Student: The target is outer membrane porin F from Moraxellaceae. What does its binding site look like?

Tutor: It is a largely hydrophobic surface where helices lie against beta strands, with charged residues alongside. Every structure and binding effect described here is computed, not measured.

Student: The target sequence is: MLFDTDKSVVKSQYHDKIKEAADFLASHPNATVVIEGHTDSRASEPYNQALSERRANAVRNVLIKNYGVNPDIITAEGHGELRPIASNNTAEGRQQNRRVVAVFTY

The binder, a nanobody, starts as: QVQLVESGGGSVQAGGSLRLSCAASGSTKSIFGYGWFRQAPGKEREGVAALSTGSGNPYYANSVKGRFTVSLDNAKNTVYLQMNSLKPEDTALYYCAATNILDFGIYNLGGINYWGQGTQVTVSA

This is the structural model for those sequences.
């Protein structure tokens, strides 16, 4: 899991995947990226919105500070629980919904 | 929009080799990754190999490590899968896939945006 429960600090074992995003941006100088945060449905919508925003911003900050990504090409968005990709009724589905993703655009 | 067209499939005896190609066209400059997936009859689709367009790092399923090699020709926007030492269990419909999404923390087969139509590989004993 990229974050501990209810935390927004990026665990060090996930920096390799964050580096993959940085490497893509370095080799594709006209690309931009949105970092999107998402939660499962187990807390209130306002709580999940705020958590997802903090998590997206934490990943954005690592990319800028640790990997030198230009702040002008990277944004962070939280979407709370409102964009599930799997069922919130199973543990496996909730784990899939708890995600932070990079969406690249050219 | 991205279109992916596979070619190079066919029939081969066990121990043989095949090279699959996947030509990508359209809006390819935002593609973060390309991958090869396969589906045998009665089985679920599974990932075989993938690579990132940034780092170039390849990834392989354990069942194909050492036998298959994925590569990308950026000038031609073409992804290759070199398949050596083929076994009957490699028989499947092989698909090329592409995504502009990277999932940082979980298994992310749900992030594939584009699929090819597939090319059949048949390996006889």
């Amino acid at each position: 899991m990229l974050f501990d429960t209810d935390k927004s600090v990026v665990k060090s074992q996930y920096h390799d995947k964050i580096k993959e995003a940085a490497d893509f941006l370095a080799s594709h100088p006209n690309a931009t990226v949105v970092i999107e945060g998402h939660t499962d449905s187990r807390a209130s919508e306002p709580y999940n919105q705020a958590l997802s925003e903090r998590r997206a911003n934490a990943v954005r900050n690592v990319l800028i500070k640790n990997y030198g990504v230009n702040p002008d090409i990277i944004t962070a968005e939280g979407h709370g629980e409102l964009r599930p990709i799997a069922s919130n009724n199973t543990a496996e589905g909730r784990q899939q919904n708890r995600r932070v993703v990079a969406v690249f655009t050219y | 929009q991205v279109q992916l067209v596979e070619s190079g499939g066919g029939s081969v005896q066990a121990g043989g080799s095949l090279r699959l190609s996947c030509a990508a066209s359209g809006s390819t400059k935002s593609i973060f990754g390309y991958g090869w997936f396969r589906q045998a009859p009665g089985k679920e689709r599974e990932g075989v190999a993938a690579l990132s367009t940034g780092s170039g790092n390849p990834y392989y399923a354990n069942s194909v490590k050492g036998r298959f090699t994925v590569s990308l020709d950026n000038a031609k926007n073409t992804v290759y899968l070199q398949m050596n030492s083929l076994k009957p269990e490699d028989t499947a419909l092989y698909y090329c896939a592409a995504t502009n999404i990277l999932d940082f923390g979980i298994y992310n087969l749900g992030g594939i945006n584009y699929w090819g139509q597939g090319t059949q590989v048949t390996v006889s004993a």

Numbering each chain sequentially, the first step changes binder Tyr59 to Met, Asp103 to Thr and Phe104 to Ile. What happens?

Tutor: It ranks worse than the start, which remains the parent, the best design so far. Binder Phe104, in CDR3, reaches between the target's helices and strands. Ile keeps target Leu2, Ile18 and Val100 but loses others, including Ala21, Ile35 and Val59. In CDR2, Met59 loses the hydrogen bond to target Glu20, while CDR3's Thr103 still meets target Val101. Either loss could matter.

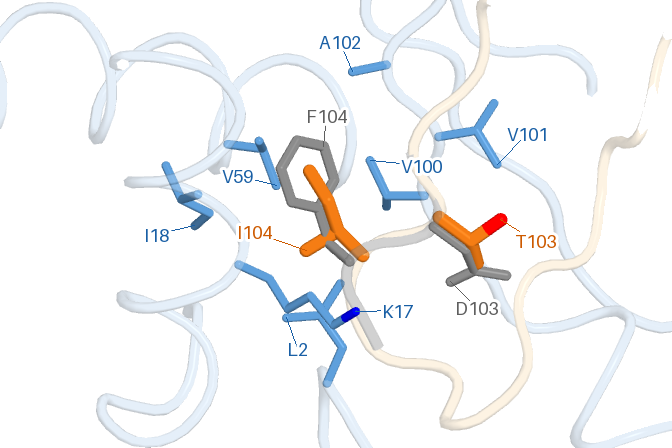
Phe104 to Ile and Asp103 to Thr near target Ile18 and Val101, with old side chains gray, new ones orange and target residues blue. These views use one predicted model apiece and draw its polar contacts as dashes; the discussion ignores those that don't recur across predictions.

Student: What about binder Lys29 to Phe with Ile106 to Leu?

Tutor: That scores far below the parent. Lys29, in CDR1, rests against target Tyr106, whereas binder Ile106 has no lasting contact. The variant cannot be placed reliably, so contacts do not explain the drop.

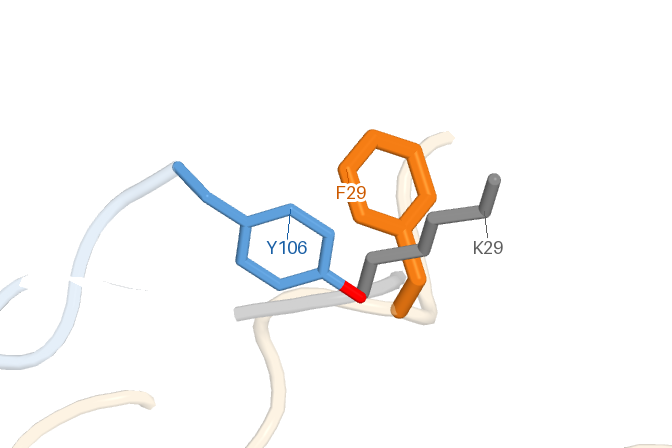
Lys29 to Phe beside target Tyr106.

Student: And binder Lys29 to Thr, Ser30 to Pro and Phe104 to Pro?

Tutor: This ranks far worse, with no dependable placement. In the parent, the two CDR1 residues touch target Tyr106, and binder Phe104 makes a backbone hydrogen bond with target Val100. Proline lacks both an aromatic ring and a backbone NH, so it may spoil packing and pairing.

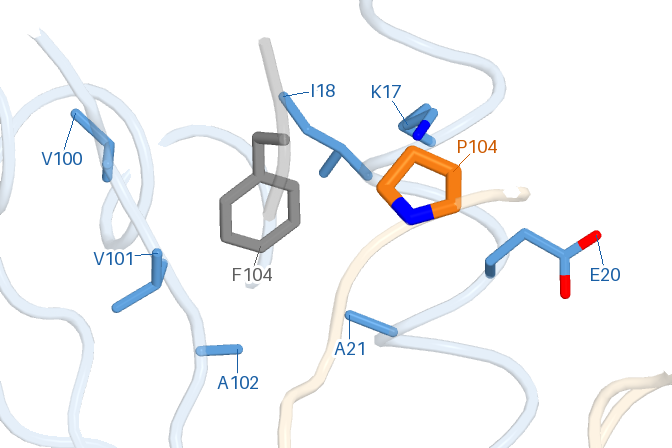
Phe104 to Pro, overlaid on the parent's pose near target Ile18 and Val100.

Student: Suppose we change binder Ser30 to Arg, Phe32 to Ile and Leu102 to Asp?

Tutor: The design falls far below the parent, and its position is uncertain. Binder Ser30 normally meets target Thr105 and Tyr106, Phe32 meets target Phe24 and Phe104, and Leu102 meets target Glu20 and Ala21. Losing an aromatic ring or putting an acid beside Glu20 could each hurt.

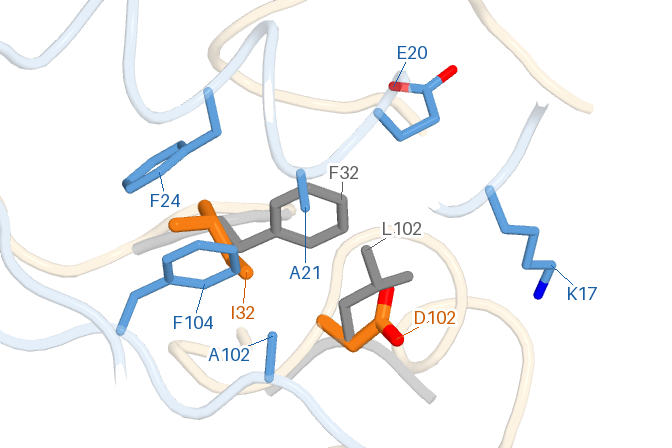
Leu102 to Asp and Phe32 to Ile, overlaid on the parent's pose near target Glu20 and Phe24.

Student: How do binder Lys29 to Gln and Leu102 to Ile fare?

Tutor: They rank worse. Gln29 keeps the contact with target Tyr106. Ile102 keeps the backbone hydrogen bond to target Ala102, but its packing shifts from target Glu20 and Ala21 to Lys17, Ala102 and Phe104. Branching nearer the backbone may suit this spot less, though that substitution is not isolated.

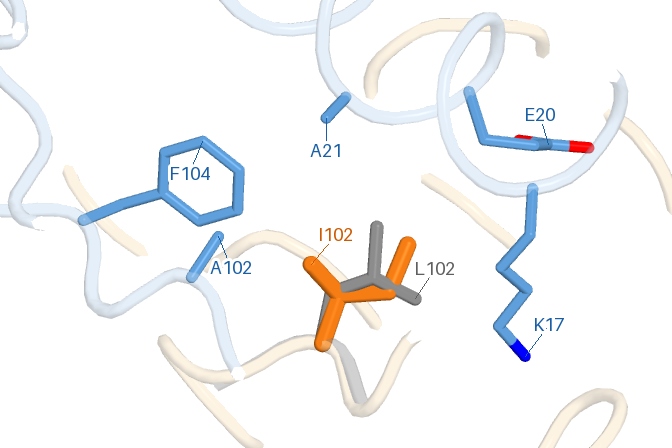
Leu102 to Ile among target Lys17, Ala21 and Ala102.

Student: What does binder Gly111 to Asn do?

Tutor: It ranks better and becomes the parent. Glycine here in CDR3 has no stable contact, while Asn grazes target Ile85 and Arg99. A neutral amide plausibly suits the arginine, although the contact is faint.

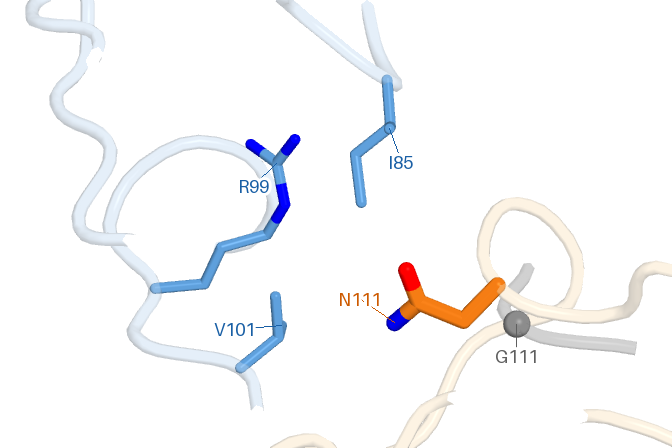
Gly111 to Asn near target Ile85 and Arg99.

Student: Then binder Phe32 to Pro with Asn111 to Asp?

Tutor: The pair scores far below the parent. Pro32 still touches target Phe24 and Phe104, but it and binder Leu102 both lose target Glu20. Asp111 loses target Arg99 despite their opposite charges. Proline may distort CDR1, but either substitution could be responsible.

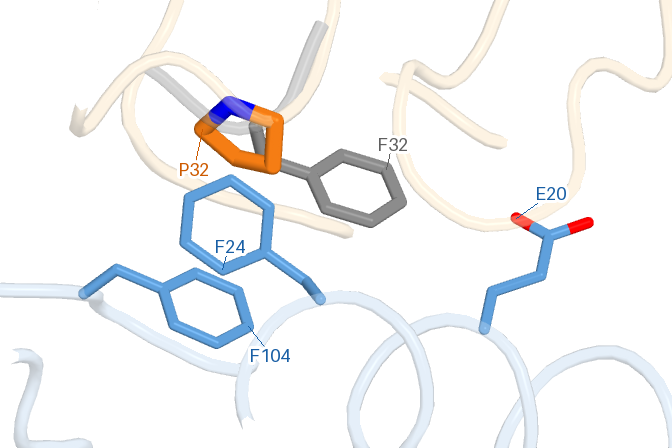
Phe32 to Pro beside target Glu20, Phe24 and Phe104.

Student: What comes of binder Ser52 to Asp, Asn100 to Asp and Leu109 to Phe?

Tutor: This step scores above the parent, and all three carry forward. In CDR2, Asp52 trades a hydrogen bond to target Glu20 for a salt bridge with target Lys17, though Glu20's like charge stays close. Asp100 gives up hydrogen bonds to the backbone of target Phe104, and Phe109 newly brushes target Gln96. Binder Ser30 gains target Phe24, while Lys29 loses target Tyr106. The salt bridge may outweigh the losses, but the credit cannot be divided.

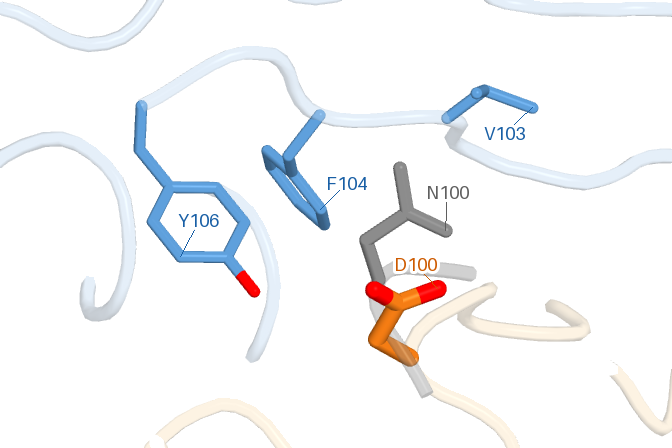
Asn100 to Asp near target Phe104 and Tyr106.

Student: And binder Leu102 to Thr with Phe104 to Leu?

Tutor: That ranks far worse, without a trustworthy pose. Both original residues pack against the target helix carrying Ala21 and pair with the neighboring strand. Smaller side chains probably leave that space underfilled.

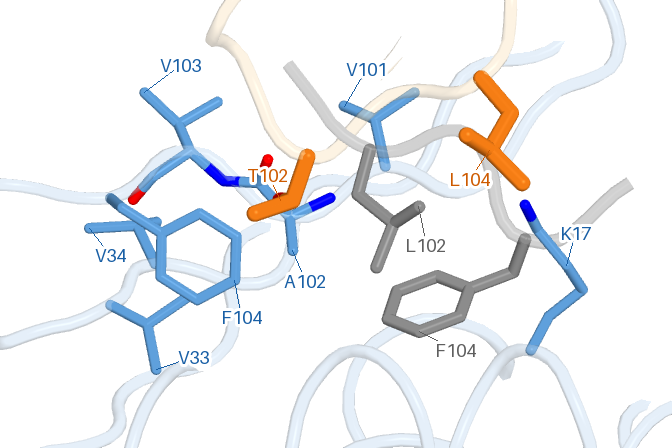
Phe104 to Leu and Leu102 to Thr, overlaid on the parent's pose near target Lys17 and Ala102.

Student: How about binder Asp100 to Arg, Phe104 to His and Gly105 to Ala?

Tutor: They score far below the parent, and no reliable complex emerges. Asp100 and Gly105 only skim the target, whereas binder Phe104 is surrounded by it. Histidine may be too polar for that hydrophobic pocket, though the other substitutions could disturb the loop.

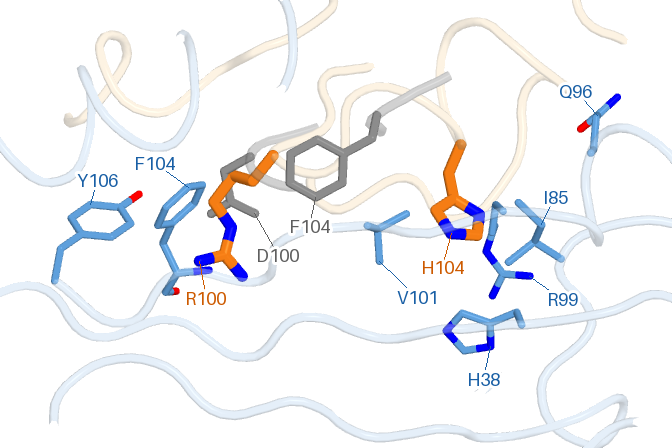
Phe104 to His and Asp100 to Arg, overlaid on the parent's pose with target Arg99, Val101 and Tyr106.

Student: What about binder Gly54 to Lys alone?

Tutor: It ranks about the same, so the parent stays. A glancing contact with target Glu20 becomes firmer packing, and binder Asp100 gains a hydrogen bond to target Tyr106. No salt bridge appears, and the added contacts bring no clear predicted benefit.

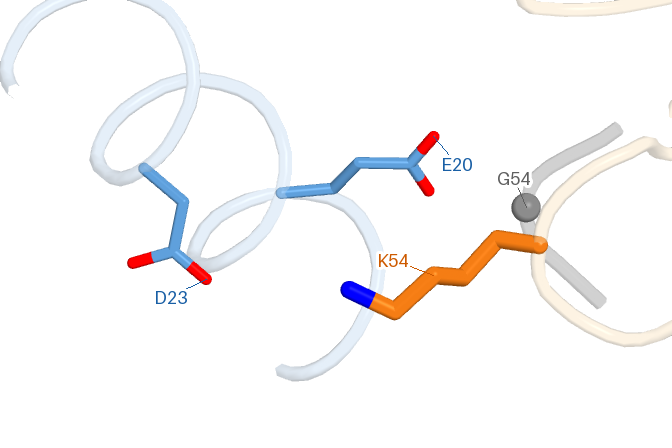
Gly54 to Lys near target Glu20 and Asp23.

Student: And binder Leu102 to Tyr?

Tutor: Tyrosine ranks worse. It keeps the backbone pairing with target Ala102 and adds hydrogen bonds to target Glu20 and the Lys17 backbone. However, binder Ile101 loses target Val103, and binder Phe104 loses target Lys17. The larger ring seems to gain contacts at its neighbors' expense.

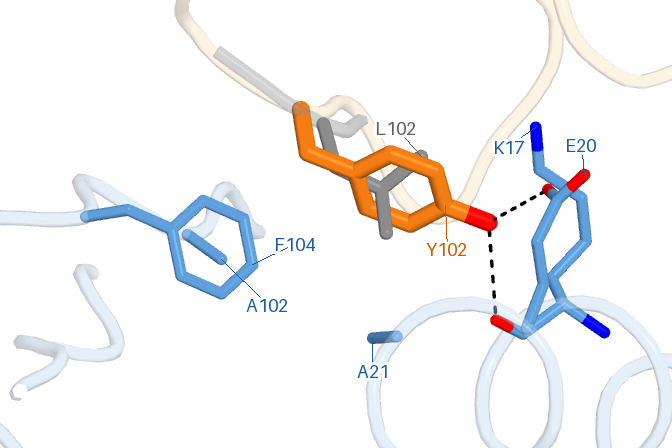
Leu102 to Tyr among target Lys17, Glu20 and Ala21.

Student: What follows from binder Phe32 to Tyr and Asp103 to Trp?

Tutor: The result ranks far worse and has no settled pose. In the parent, Phe32 lies against target Phe24 and Phe104, and Asp103 against target Val101. A hydroxyl may be unwelcome among those rings, or tryptophan may crowd the strand.

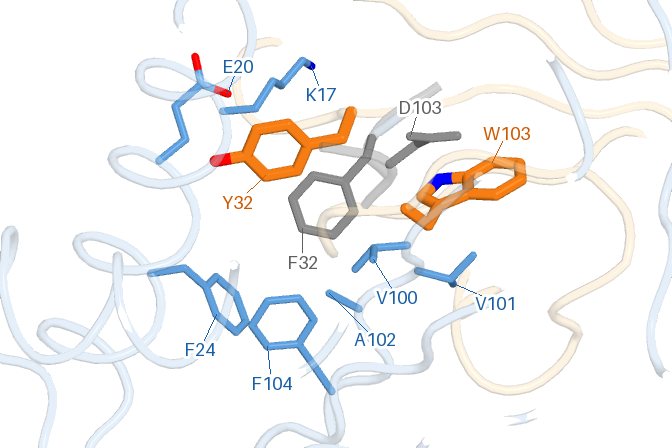
Asp103 to Trp and Phe32 to Tyr near target Phe24, Val101 and Phe104.

Student: How do binder Gly54 to Tyr, Asp100 to Met and Gly105 to Tyr compare?

Tutor: They land far below the parent. Both glycines had only faint contacts. Tyr54 now hydrogen-bonds to target Lys19 and Asp23, and Tyr105 meets target Leu2, Arg98 and Arg99. Met100 merely grazes target Tyr106, and binder Ser30 loses target Phe24. These contacts do not readily explain so large a drop; perhaps CDR3 needs the flexibility of Gly105.

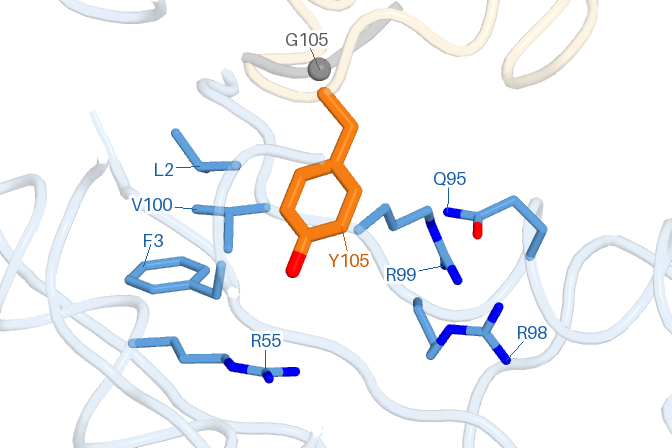
Gly105 to Tyr near target Leu2, Arg98 and Arg99.

Student: What about binder Ser27 to Met with Ile101 to Val?

Tutor: This ranks better and is the new parent. Residue 27 has no persistent contact either way, and the smaller valine keeps isoleucine's contacts with target Val101 and Val103. Binder Lys29 regains target Tyr106, and Ser30 swaps packing against that tyrosine for a backbone hydrogen bond. The benefit may be indirect, through a resettling of CDR1.

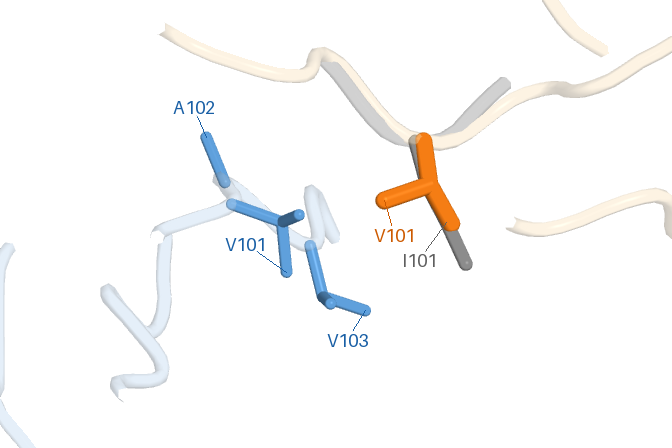
Ile101 to Val beside target Val101 and Val103.

Student: And binder Asp52 to Lys, Leu102 to Gln and Gly110 to Phe?

Tutor: That scores far below the parent, with its placement unresolved. Lys52 reverses the charge that pairs with target Lys17, Gln102 puts a polar group where leucine meets target Ala21 and Phe104, and Phe110 adds bulk where glycine skims target Ile85. Any of these could contribute.

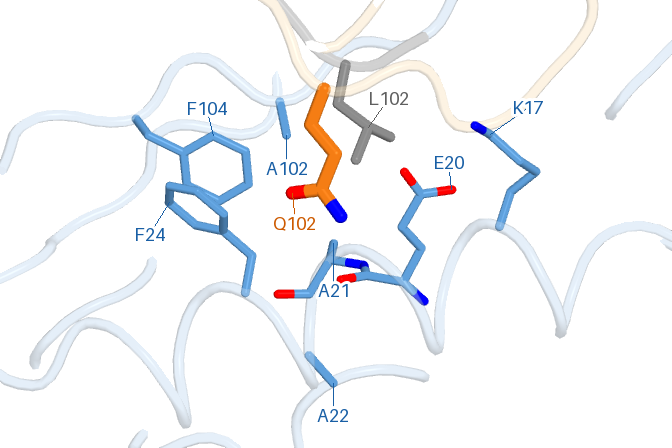
Leu102 to Gln, overlaid on the parent's pose near target Glu20, Ala21 and Phe104.

Student: Which design is best overall?

Tutor: The one carrying Ser27 to Met, Ser52 to Asp, Asn100 to Asp, Ile101 to Val, Leu109 to Phe and Gly111 to Asn. It ranks far better than the start, with a confidently predicted interface.

Its sequence is: QVQLVESGGGSVQAGGSLRLSCAASGMTKSIFGYGWFRQAPGKEREGVAALDTGSGNPYYANSVKGRFTVSLDNAKNTVYLQMNSLKPEDTALYYCAATDVLDFGIYNFGNINYWGQGTQVTVSA

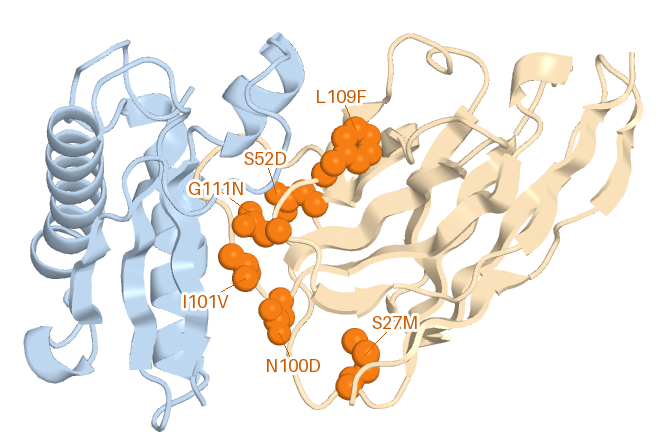
The final complex, with the target pale blue, the binder pale orange and side chains that differ from the start as orange spheres.

Student: So what does this target want from a binder?

Tutor: The predictions favor a CDR3 whose backbone pairs with target Val100 and Ala102, with binder Phe104 filling the hydrophobic pocket, Leu102 against the helix and a modest hydrophobic residue at 101. In CDR1, they favor Phe32 against target Phe24 and Phe104, with Lys29 and Ser30 beside target Tyr106. Polar partners complete the interface: binder Asp52 pairs with target Lys17, and Asn111 ends up hydrogen-bonded to target Arg99.

They disfavor designs with smaller or more polar residues at binder 104, replacements for Leu102 or Phe32, prolines at contact positions, or bulk at Gly105. Most of those warnings come from combined substitutions, but Leu102 to Tyr alone shows that extra hydrogen bonds need not improve predicted binding.